The target, competence protein ComK from an unclassified Sporosarcina (possibly one domain of it): MRLLNEFIVKYGTIMFYPENDEYGNLHTRVFDNHSVYHVDVCPSELLDTNLKYYGSSLKGARDGASMILGGKSMTPIVVNAIHGIYWFPSKSPSSRDCIWFALHQIKHYEKIDQGKTLVTFYNDSTFKLDVSYYSFDKRVKEAYKLKCKIEERNNEIPVRIAETKEKFHFNKNDHNLNYGVVKVKPPPV

The starting binder, a nanobody: DVQLVESGGGSVQAGGSLRLSCAASGKTFSIKAMGWFRQAPGKEREGVAAGDTDSGSTYYADSVKGRFTVSLDNAENTVYLQMNSLKPEDTALYYCAATLISIGGSLVPAFFDYWGQGTQVTVSS

Here is the predicted structure of the unmutated complex.
């Protein structure tokens, strides 16, 4: 087993699973498509490192998500909006058994027993989660809500840029135009 | 921790049958799934079959469905693989594996925590 001191999430990263070492220190088991990595920090610290890698922090990401969603606990976070990466917790992030999931890796989920949820990922693996279907569904729905609001805001920026360029191009093309026109469609999701 | 010991490998003619056994010892109460993987010379290790220890759900690679049956004896902490209608392409080193995390279905080797030494299965034409 190779113990890492850091890991930067990729699009293929599925979840951060909390795991104790032999001394009771909380580490992270990273499930990444078809690979597993062991990192010597807990899931919340690992997420914070990832957010700092992109110039943010876990505190900042949680504060921003809480403002957008109106919630104060168990909020999802924006990890990398450009690449559509949003992560959310299975329960309170202060809990030692809190698992963090990549939203885009969840194919579907269903109730299997009282208090348990079967999660299916896009790599077709399944995970039996000790969180009720109702609670997990709420976490997933909040993550999608954050995603939708962020993407809505981002789509407005490209439209305004295209309108500005179109005005300049029409003035430039009218006989002796000085600028170009670009038609912009929203990027696909 | 968990230790896994396979048995039951050997040589058999095509069309024959073998039954593999894997006994688990140590902290066996933590095991959430047990299964079988195989590796042929020059190939990557691949999932064959697995069983969930609490629900009894089973999972199979497409190449073995209908021919192989995995079963679990939770009282003896033992997983079995009944291999029927064996083909030469089933020739491989067969590994028993166990995981402490309820993740399976895809039979991904990296998701399994503990591994046995392997038992050779050879199927001659």
């Amino acid at each position: 087993m190779r113990l890492l001191n850091e890991f930067i999430v990729k699009y293929g990263t599925i979840m951060f699973y909390p795991e104790n070492d032999e001394y009771g220190n909380l580490h992270t088991r990273v499930f990444d498509n078809h690979s597993v990595y062991h990192v010597d920090v807990c899931p919340s610290e690992l997420l914070d490192t990832n957010l700092k890698y992109y110039g943010s922090s876990l505190k900042g990401a949680r504060d921003g998500a809480s403002m957008i969603l109106g919630g104060k606990s168990m909020t999802p976070i924006v990890v990398n909006a450009i690449h559509g990466i949003y992560w959310f917790p299975s329960k309170s992030p202060s809990s030692r058994d809190c698992i963090w999931f990549a939203l885009h890796q969840i194919k579907h989920y269903e109730k299997i027993d009282q208090g348990k949820t079967l999660v299916t990922f896009y790599n077709d693996s399944t995970f039996k989660l000790d969180v009720s279907y109702y609670s997990f569904d709420k976490r997933v729905k909040e993550a999608y809500k954050l995603k939708c609001k962020i993407e809505e805001r981002n789509n407005e920026i490209p439209v305004r840029i295209a309108e500005t360029k179109e005005k300049f191009h029409f003035n430039k093309n009218d006989h002796n135009l000085n600028y170009g026109v670009v038609k912009v469609k929203p990027p696909p999701v | 921790d968990v230790q896994l010991v396979e048995s039951g490998g050997g040589s058999v003619q095509a069309g024959g049958s073998l039954r593999l056994s894997c006994a688990a010892s140590g902290k066996t109460f933590s095991i959430k799934a047990m299964g079988w993987f195989r590796q042929a010379p020059g190939k990557e290790r691949e999932g064959v079959a697995a069983g969930d220890t609490d629900s009894g759900s089973t999972y199979y690679a497409d190449s073995v469905k209908g021919r192989f049956t995995v079963s679990l004896d939770n009282a003896e902490n033992t997983v079995y693989l009944q291999m029927n209608s064996l083909k030469p392409e089933d020739t491989a080193l067969y590994y028993c594996a166990a995981t402490l995390i309820s993740i399976g279905g895809s039979l991904v080797p990296a998701f399994f925590d503990y591994w046995g030494q392997g038992t050779q299965v050879t199927v001659s034409s």

The site consists mainly of target strands, presenting an aromatic patch (Tyr17, Phe31, Phe127), the charges of Arg29 and Lys128, and backbone for hydrogen bonding at Thr126 and Lys128. The binder meets it chiefly through its CDR3 loop, with two aspartates contributed by CDR2. Residues are numbered sequentially along each chain, not by an antibody scheme.

All structures and binding outcomes here are computed, and none is measured. Each trial modifies the baseline, the best design so far.

## Trial 1: D52Q+S106I

The binder's Asp52, in CDR2, forms a salt bridge with target Lys128, and its Ser106, in CDR3, rests against target Ser125. D52Q+S106I is predicted to make a much looser binder than the baseline. No reliable pose emerges, and either replacement could be responsible.

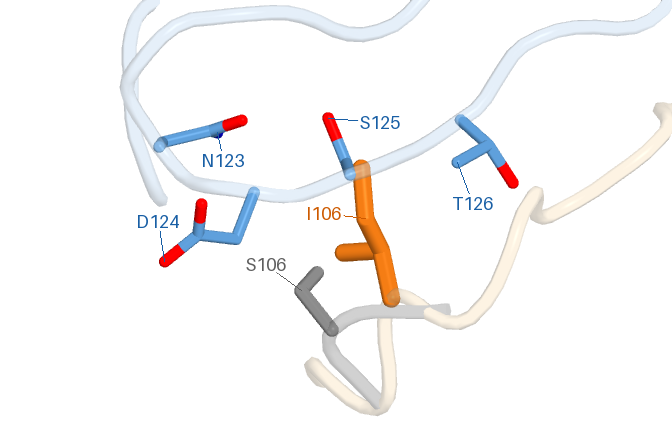
S106I overlaid on the baseline pose near target Asp124 and Ser125, with the old side chain gray, the new one orange and target residues blue. Only one of the repeated predictions is pictured each time, with dashes for its possible hydrogen bonds; the discussion ignores those that don't recur across predictions.

## Trial 2: I101V+S106I

Binder Ile101, in CDR3, lies against target Tyr17, Arg29, Phe31 and Phe127, while binder Ser106 meets target Ser125. With I101V+S106I, predicted affinity falls steeply. The pose is uncertain, so the effects of shortening one side chain and enlarging the other cannot be separated.

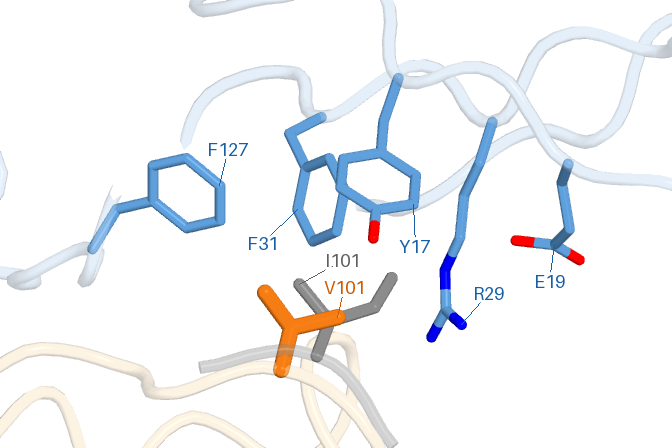
I101V overlaid on the baseline pose near target Tyr17, Phe31 and Phe127.

## Trial 3: D52Q+S102F

Both binder positions engage target Lys128: Asp52 through charge, and Ser102, in CDR3, through packing and a backbone hydrogen bond. After D52Q+S102F, the binder is expected to bind far more loosely. It has no dependable pose, perhaps because two partners of one lysine change together.

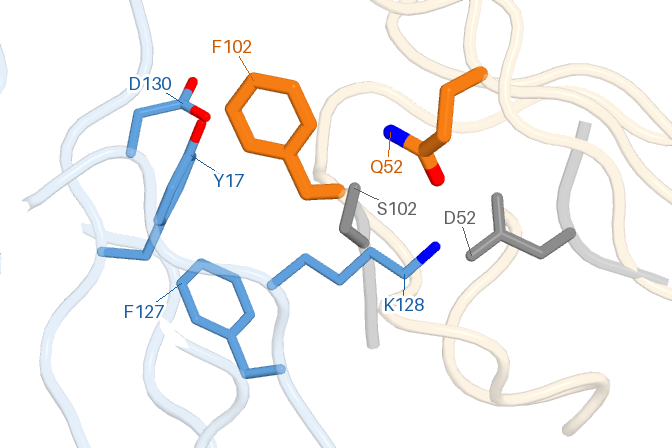
S102F and D52Q with target Tyr17, Phe127 and Lys128.

## Trial 4: D52Q

Here only binder Asp52, the salt-bridge partner of target Lys128, changes. D52Q is predicted to give a much looser binder, with no settled pose. Glutamine is neutral and longer than aspartate, and either difference may matter. This replacement alone could account for trials 1 and 3.

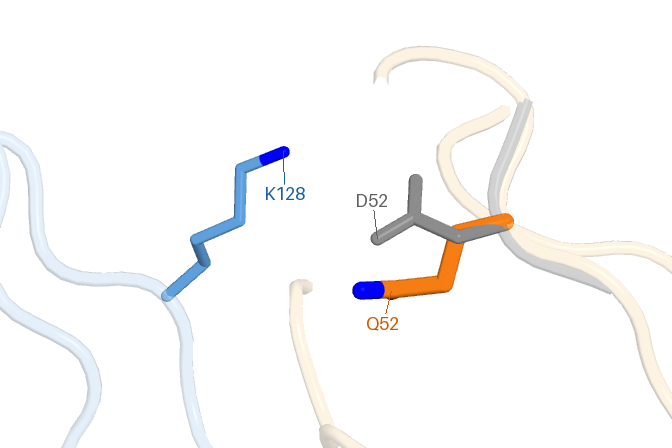
D52Q overlaid on the baseline pose beside target Lys128.

## Trial 5: S106I

Binder Ser106, which adjoins target Ser125, is now replaced on its own. When S106I enters the binder, computed affinity drops sharply and the pose becomes unreliable. The loop, in its starting form, may not accommodate a branched side chain here.

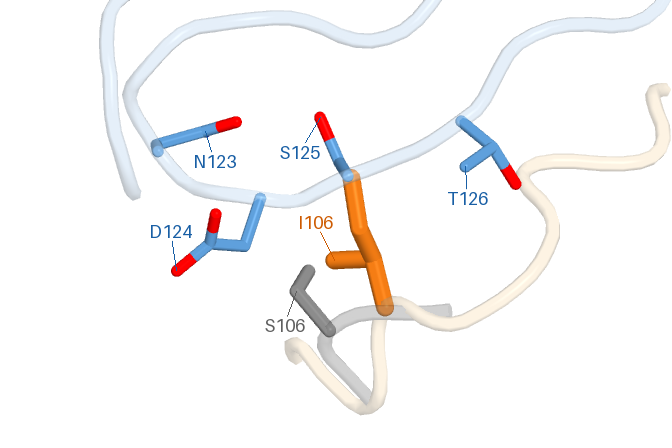
S106I overlaid on the baseline pose near target Asn123, Asp124 and Ser125.

## Trial 6: I101S

Binder Ile101 covers the target's aromatic patch and touches target Arg29. After I101S, binding is expected to be far looser, and no convincing pose remains. A small, polar serine probably buries too little of the rings that a hydrocarbon side chain shields from water.

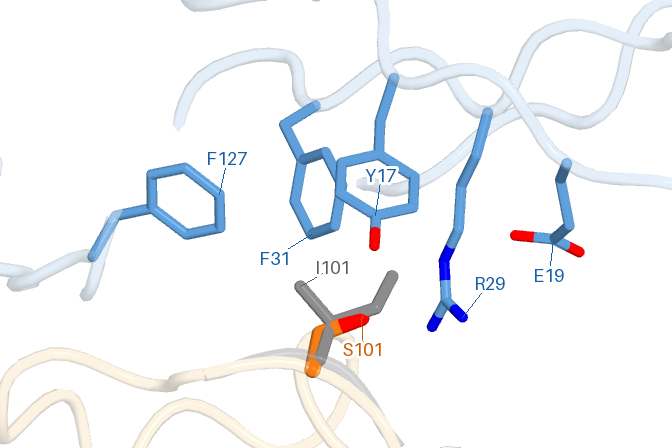
I101S overlaid on the baseline pose near target Tyr17, Phe31 and Phe127.

## Trial 7: S106A

This replacement removes the hydroxyl from binder Ser106, next to target Ser125. S106A is modelled as a much looser binder, without a trustworthy pose. Bulk alone therefore cannot explain this position's sensitivity in the starting design, and the contacts offer no clear alternative.

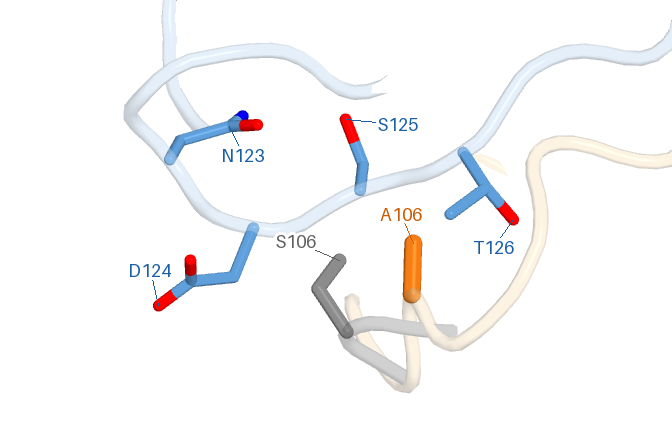
S106A overlaid on the baseline pose near target Ser125 and Thr126.

## Trial 8: I101M+A110S

In CDR3, binder Ile101 sits on the target's aromatic patch and binder Ala110 against target Ser35. With I101M+A110S, predicted affinity falls a long way, and the pose is unresolved. Flexible methionine may fit less well than a compact, branched residue, although the serine could also be responsible.

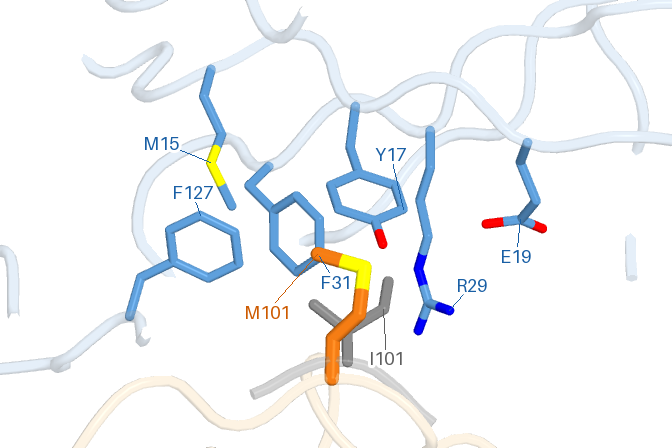
I101M overlaid on the baseline pose near target Tyr17, Arg29 and Phe31.

## Trial 9: G105Y+F111M

Binder Gly105 grazes target Asp124 and Thr126, while binder Phe111, also in CDR3, presses against target Phe31, Val36 and Ser125. After G105Y+F111M, the binder is predicted to bind more loosely. No firm pose is found. The cause could be lost glycine flexibility, lost aromatic packing, or both.

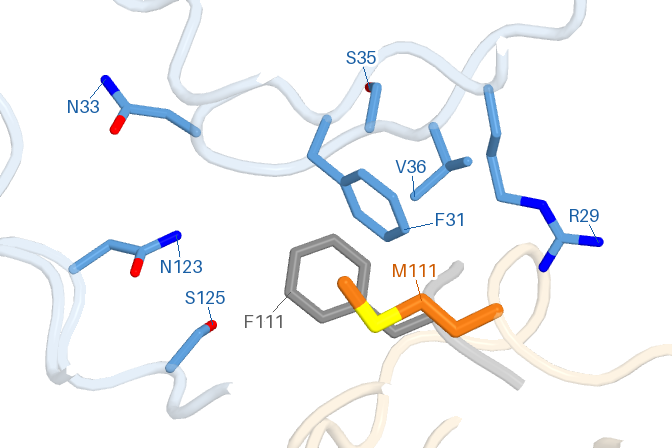
F111M with target Phe31, Val36 and Ser125.

## Trial 10: D52Q+F111D

Binder Asp52 pairs with target Lys128, and binder Phe111 covers target Phe31, Val36 and Ser125. D52Q+F111D is predicted to make a far looser binder, lacking a reliable pose. A carboxylate is usually costly to bury against hydrophobic groups, but D52Q alone already gives this outcome.

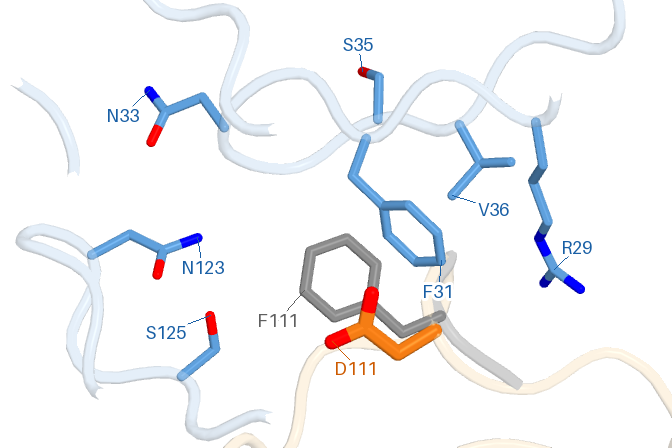
F111D overlaid on the baseline pose near target Phe31 and Val36.

## Trial 11: I101V+S102F

Binder Ile101 contacts the target's aromatic patch and Arg29, and binder Ser102 holds target Lys128 through packing and a backbone hydrogen bond. With I101V+S102F, predicted affinity rises, and this becomes the baseline.

Val101 keeps target Tyr17, Arg29 and Phe31 but loses Phe127. Phe102 gives up the Lys128 contacts and only brushes target Thr126 and Phe127. Elsewhere, binder Phe111 gains target His34, and binder Ala110 loses its packing against target Ser35. These contacts do not explain the gain, which may reflect a resettled loop. Neither replacement is tested alone, and their earlier partners, S106I and D52Q, each suffice to explain trials 2 and 3.

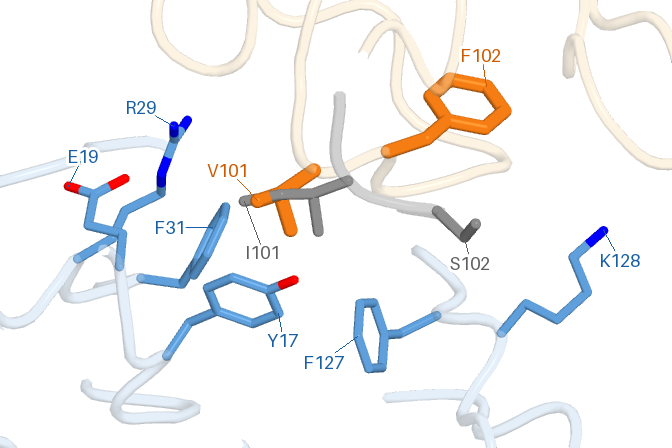
I101V and S102F with target Tyr17, Phe31, Phe127 and Lys128.

## Trial 12: D54V+L100A

Binder Asp54, in CDR2, initially paired with target Lys128 but now has no persistent contact. Binder Leu100, in CDR3, just reaches target Arg29. After D54V+L100A, computed binding is looser. Neither new residue engages the target steadily, so the contacts explain little. The old residues may help support the loops.

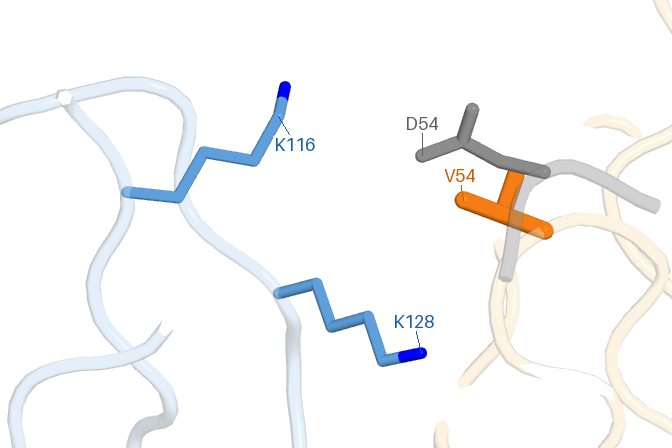
D54V with target Lys116 and Lys128.

## Trial 13: G104Q+S106R

In CDR3, the backbone of binder Gly104 hydrogen-bonds to target Thr126, while binder Ser106 now only skims target His34 and Ser125. G104Q+S106R is expected to make a much looser binder, with no credible pose. A side chain at 104 may obstruct the close backbone approach, though the arginine's size and charge could contribute.

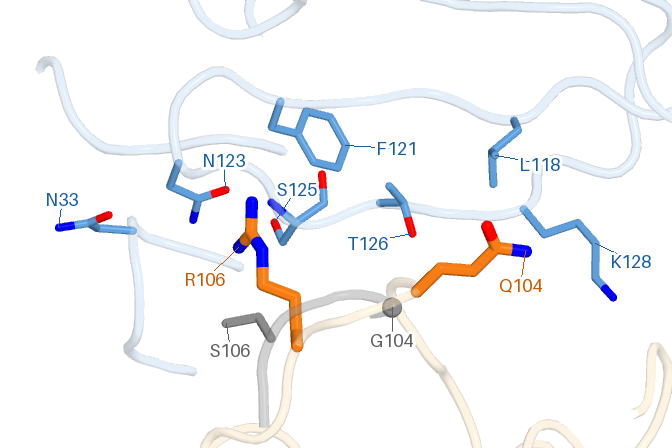
G104Q and S106R overlaid on the baseline pose near target Ser125 and Thr126.

## Trial 14: F102L+V108E

Binder Phe102 lightly touches target Thr126 and Phe127, and binder Val108, in CDR3, leans on target His34. With F102L+V108E, computed affinity falls. Leu102 packs against target Lys128 and Glu108 still meets His34, so contact is maintained. Losing the ring or partly burying a charge may be the cost.

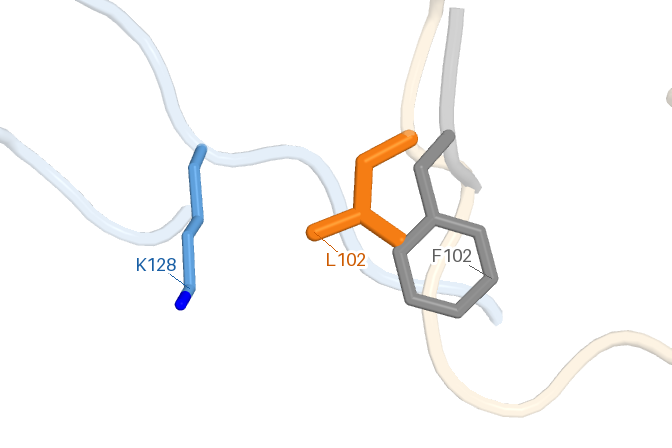
F102L beside target Lys128.

## Trial 15: S106I

Binder Ser106 has only glancing contact with target His34 and Ser125 in this baseline. After S106I, the binder is predicted to bind more tightly, and the replacement is kept.

Ile106 packs against target His34, Asp124 and Ser125. Binder Gly104 loses one hydrogen bond to target Thr126 but keeps the backbone-to-backbone one. The larger side chain probably fills space that serine leaves open. The same replacement fares very poorly in trial 5, so its value evidently depends on I101V+S102F, and trial 2 shows that I101V is not enough.

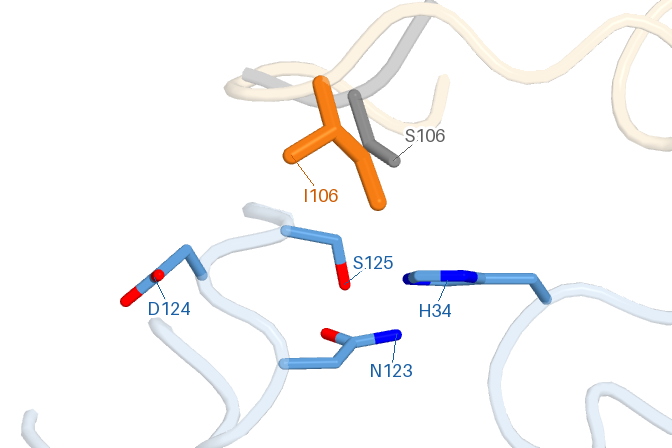
S106I with target His34, Asp124 and Ser125.

## Trial 16: V101Y+G104L

Binder Val101 nestles against target Tyr17, Arg29 and Phe31, and binder Gly104 pairs with the backbone of target Thr126. V101Y+G104L is expected to produce a far looser binder. The pose is doubtful, and added bulk at either closely fitted position could be the cause.

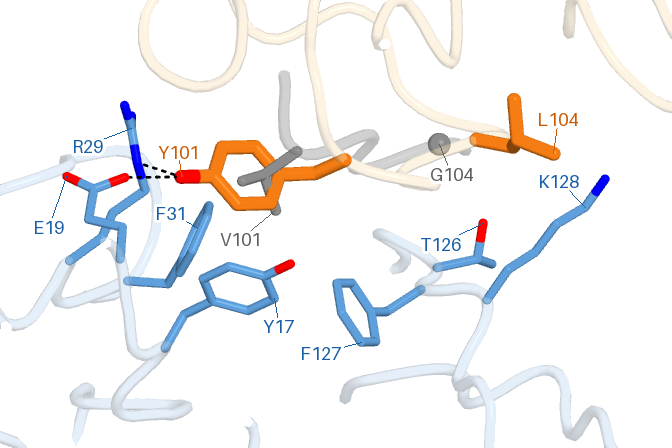
V101Y and G104L with target Tyr17, Phe31 and Thr126.

## Trial 17: F102I+A110M

Binder Phe102 grazes target Thr126 and Phe127, and binder Ala110 lies just within reach of target His34, Ser35 and Val36. With F102I+A110M, predicted affinity plunges and no stable pose is found. Methionine may be too long for this space, or the loop may depend on the ring at 102.

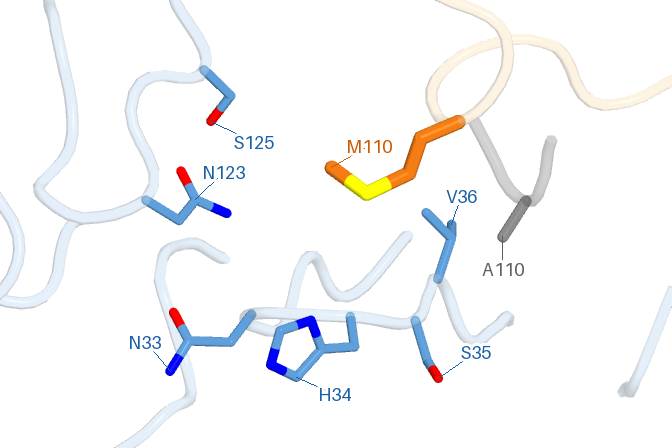
A110M with target His34, Ser35 and Val36.

## Trial 18: D52S+F111Y

Binder Asp52 retains its salt bridge with target Lys128, and binder Phe111 rests on target Phe31, His34 and Val36. After D52S+F111Y, the binder is expected to bind more tightly, and both replacements are kept.

Ser52 has no lasting target contact, so the salt bridge is dispensable in this setting. Tyr111 keeps target Phe31 and Val36 and hydrogen-bonds to target Asn123 and the backbone of target Asp32 and Asn33. Binder Ile106 gains a backbone hydrogen bond with target Asp124, and binder Ala110 again packs against target Ser35. Adding a hydroxyl while preserving the ring plausibly helps, though neither replacement is isolated.

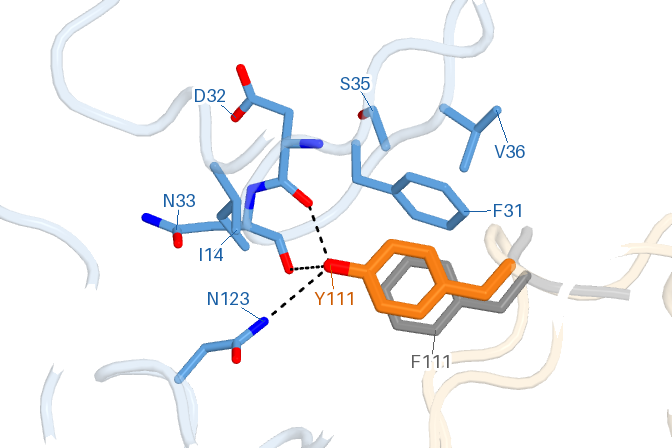
F111Y with target Phe31, Asp32, Asn33, Val36 and Asn123.

## What the target favors

The best design carries D52S+I101V+S102F+S106I+F111Y. Its interface is modelled with confidence, and its predicted binding is far tighter than that of the starting binder.

Its sequence: DVQLVESGGGSVQAGGSLRLSCAASGKTFSIKAMGWFRQAPGKEREGVAAGSTDSGSTYYADSVKGRFTVSLDNAENTVYLQMNSLKPEDTALYYCAATLVFIGGILVPAYFDYWGQGTQVTVSS

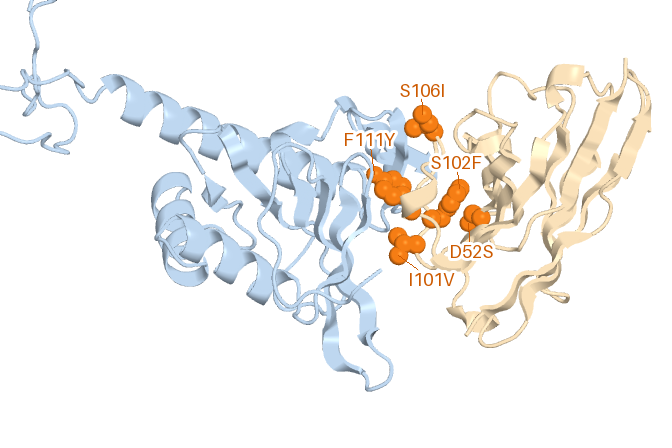
The final complex, with the target pale blue, the binder pale orange and the replaced side chains as orange spheres.

The predictions favor an interface carried by CDR3. Compact, branched hydrophobic residues, binder Val101 and Ile103, cover the target's aromatic patch. Binder Gly104, Gly105 and Ile106 offer backbone hydrogen bonds to target Thr126 and Asp124. Binder Tyr111 combines ring packing on target Phe31 and Val36 with polar bonds alongside. Binder Val108 and Ala110 fit against target His34 and Ser35, and binder Asp113, never varied, pairs with target Arg29.

Context matters: isoleucine at binder position 106 is favored only once Val101 and Phe102 are present. The predictions disfavor serine at 101 and glutamine at 52, at least in the starting design. Less certainly, because the evidence comes from paired replacements, they also discourage bulk at 101, 104, 105 or 110, charge at 106 or 108, and loss of the rings at 102 and 111.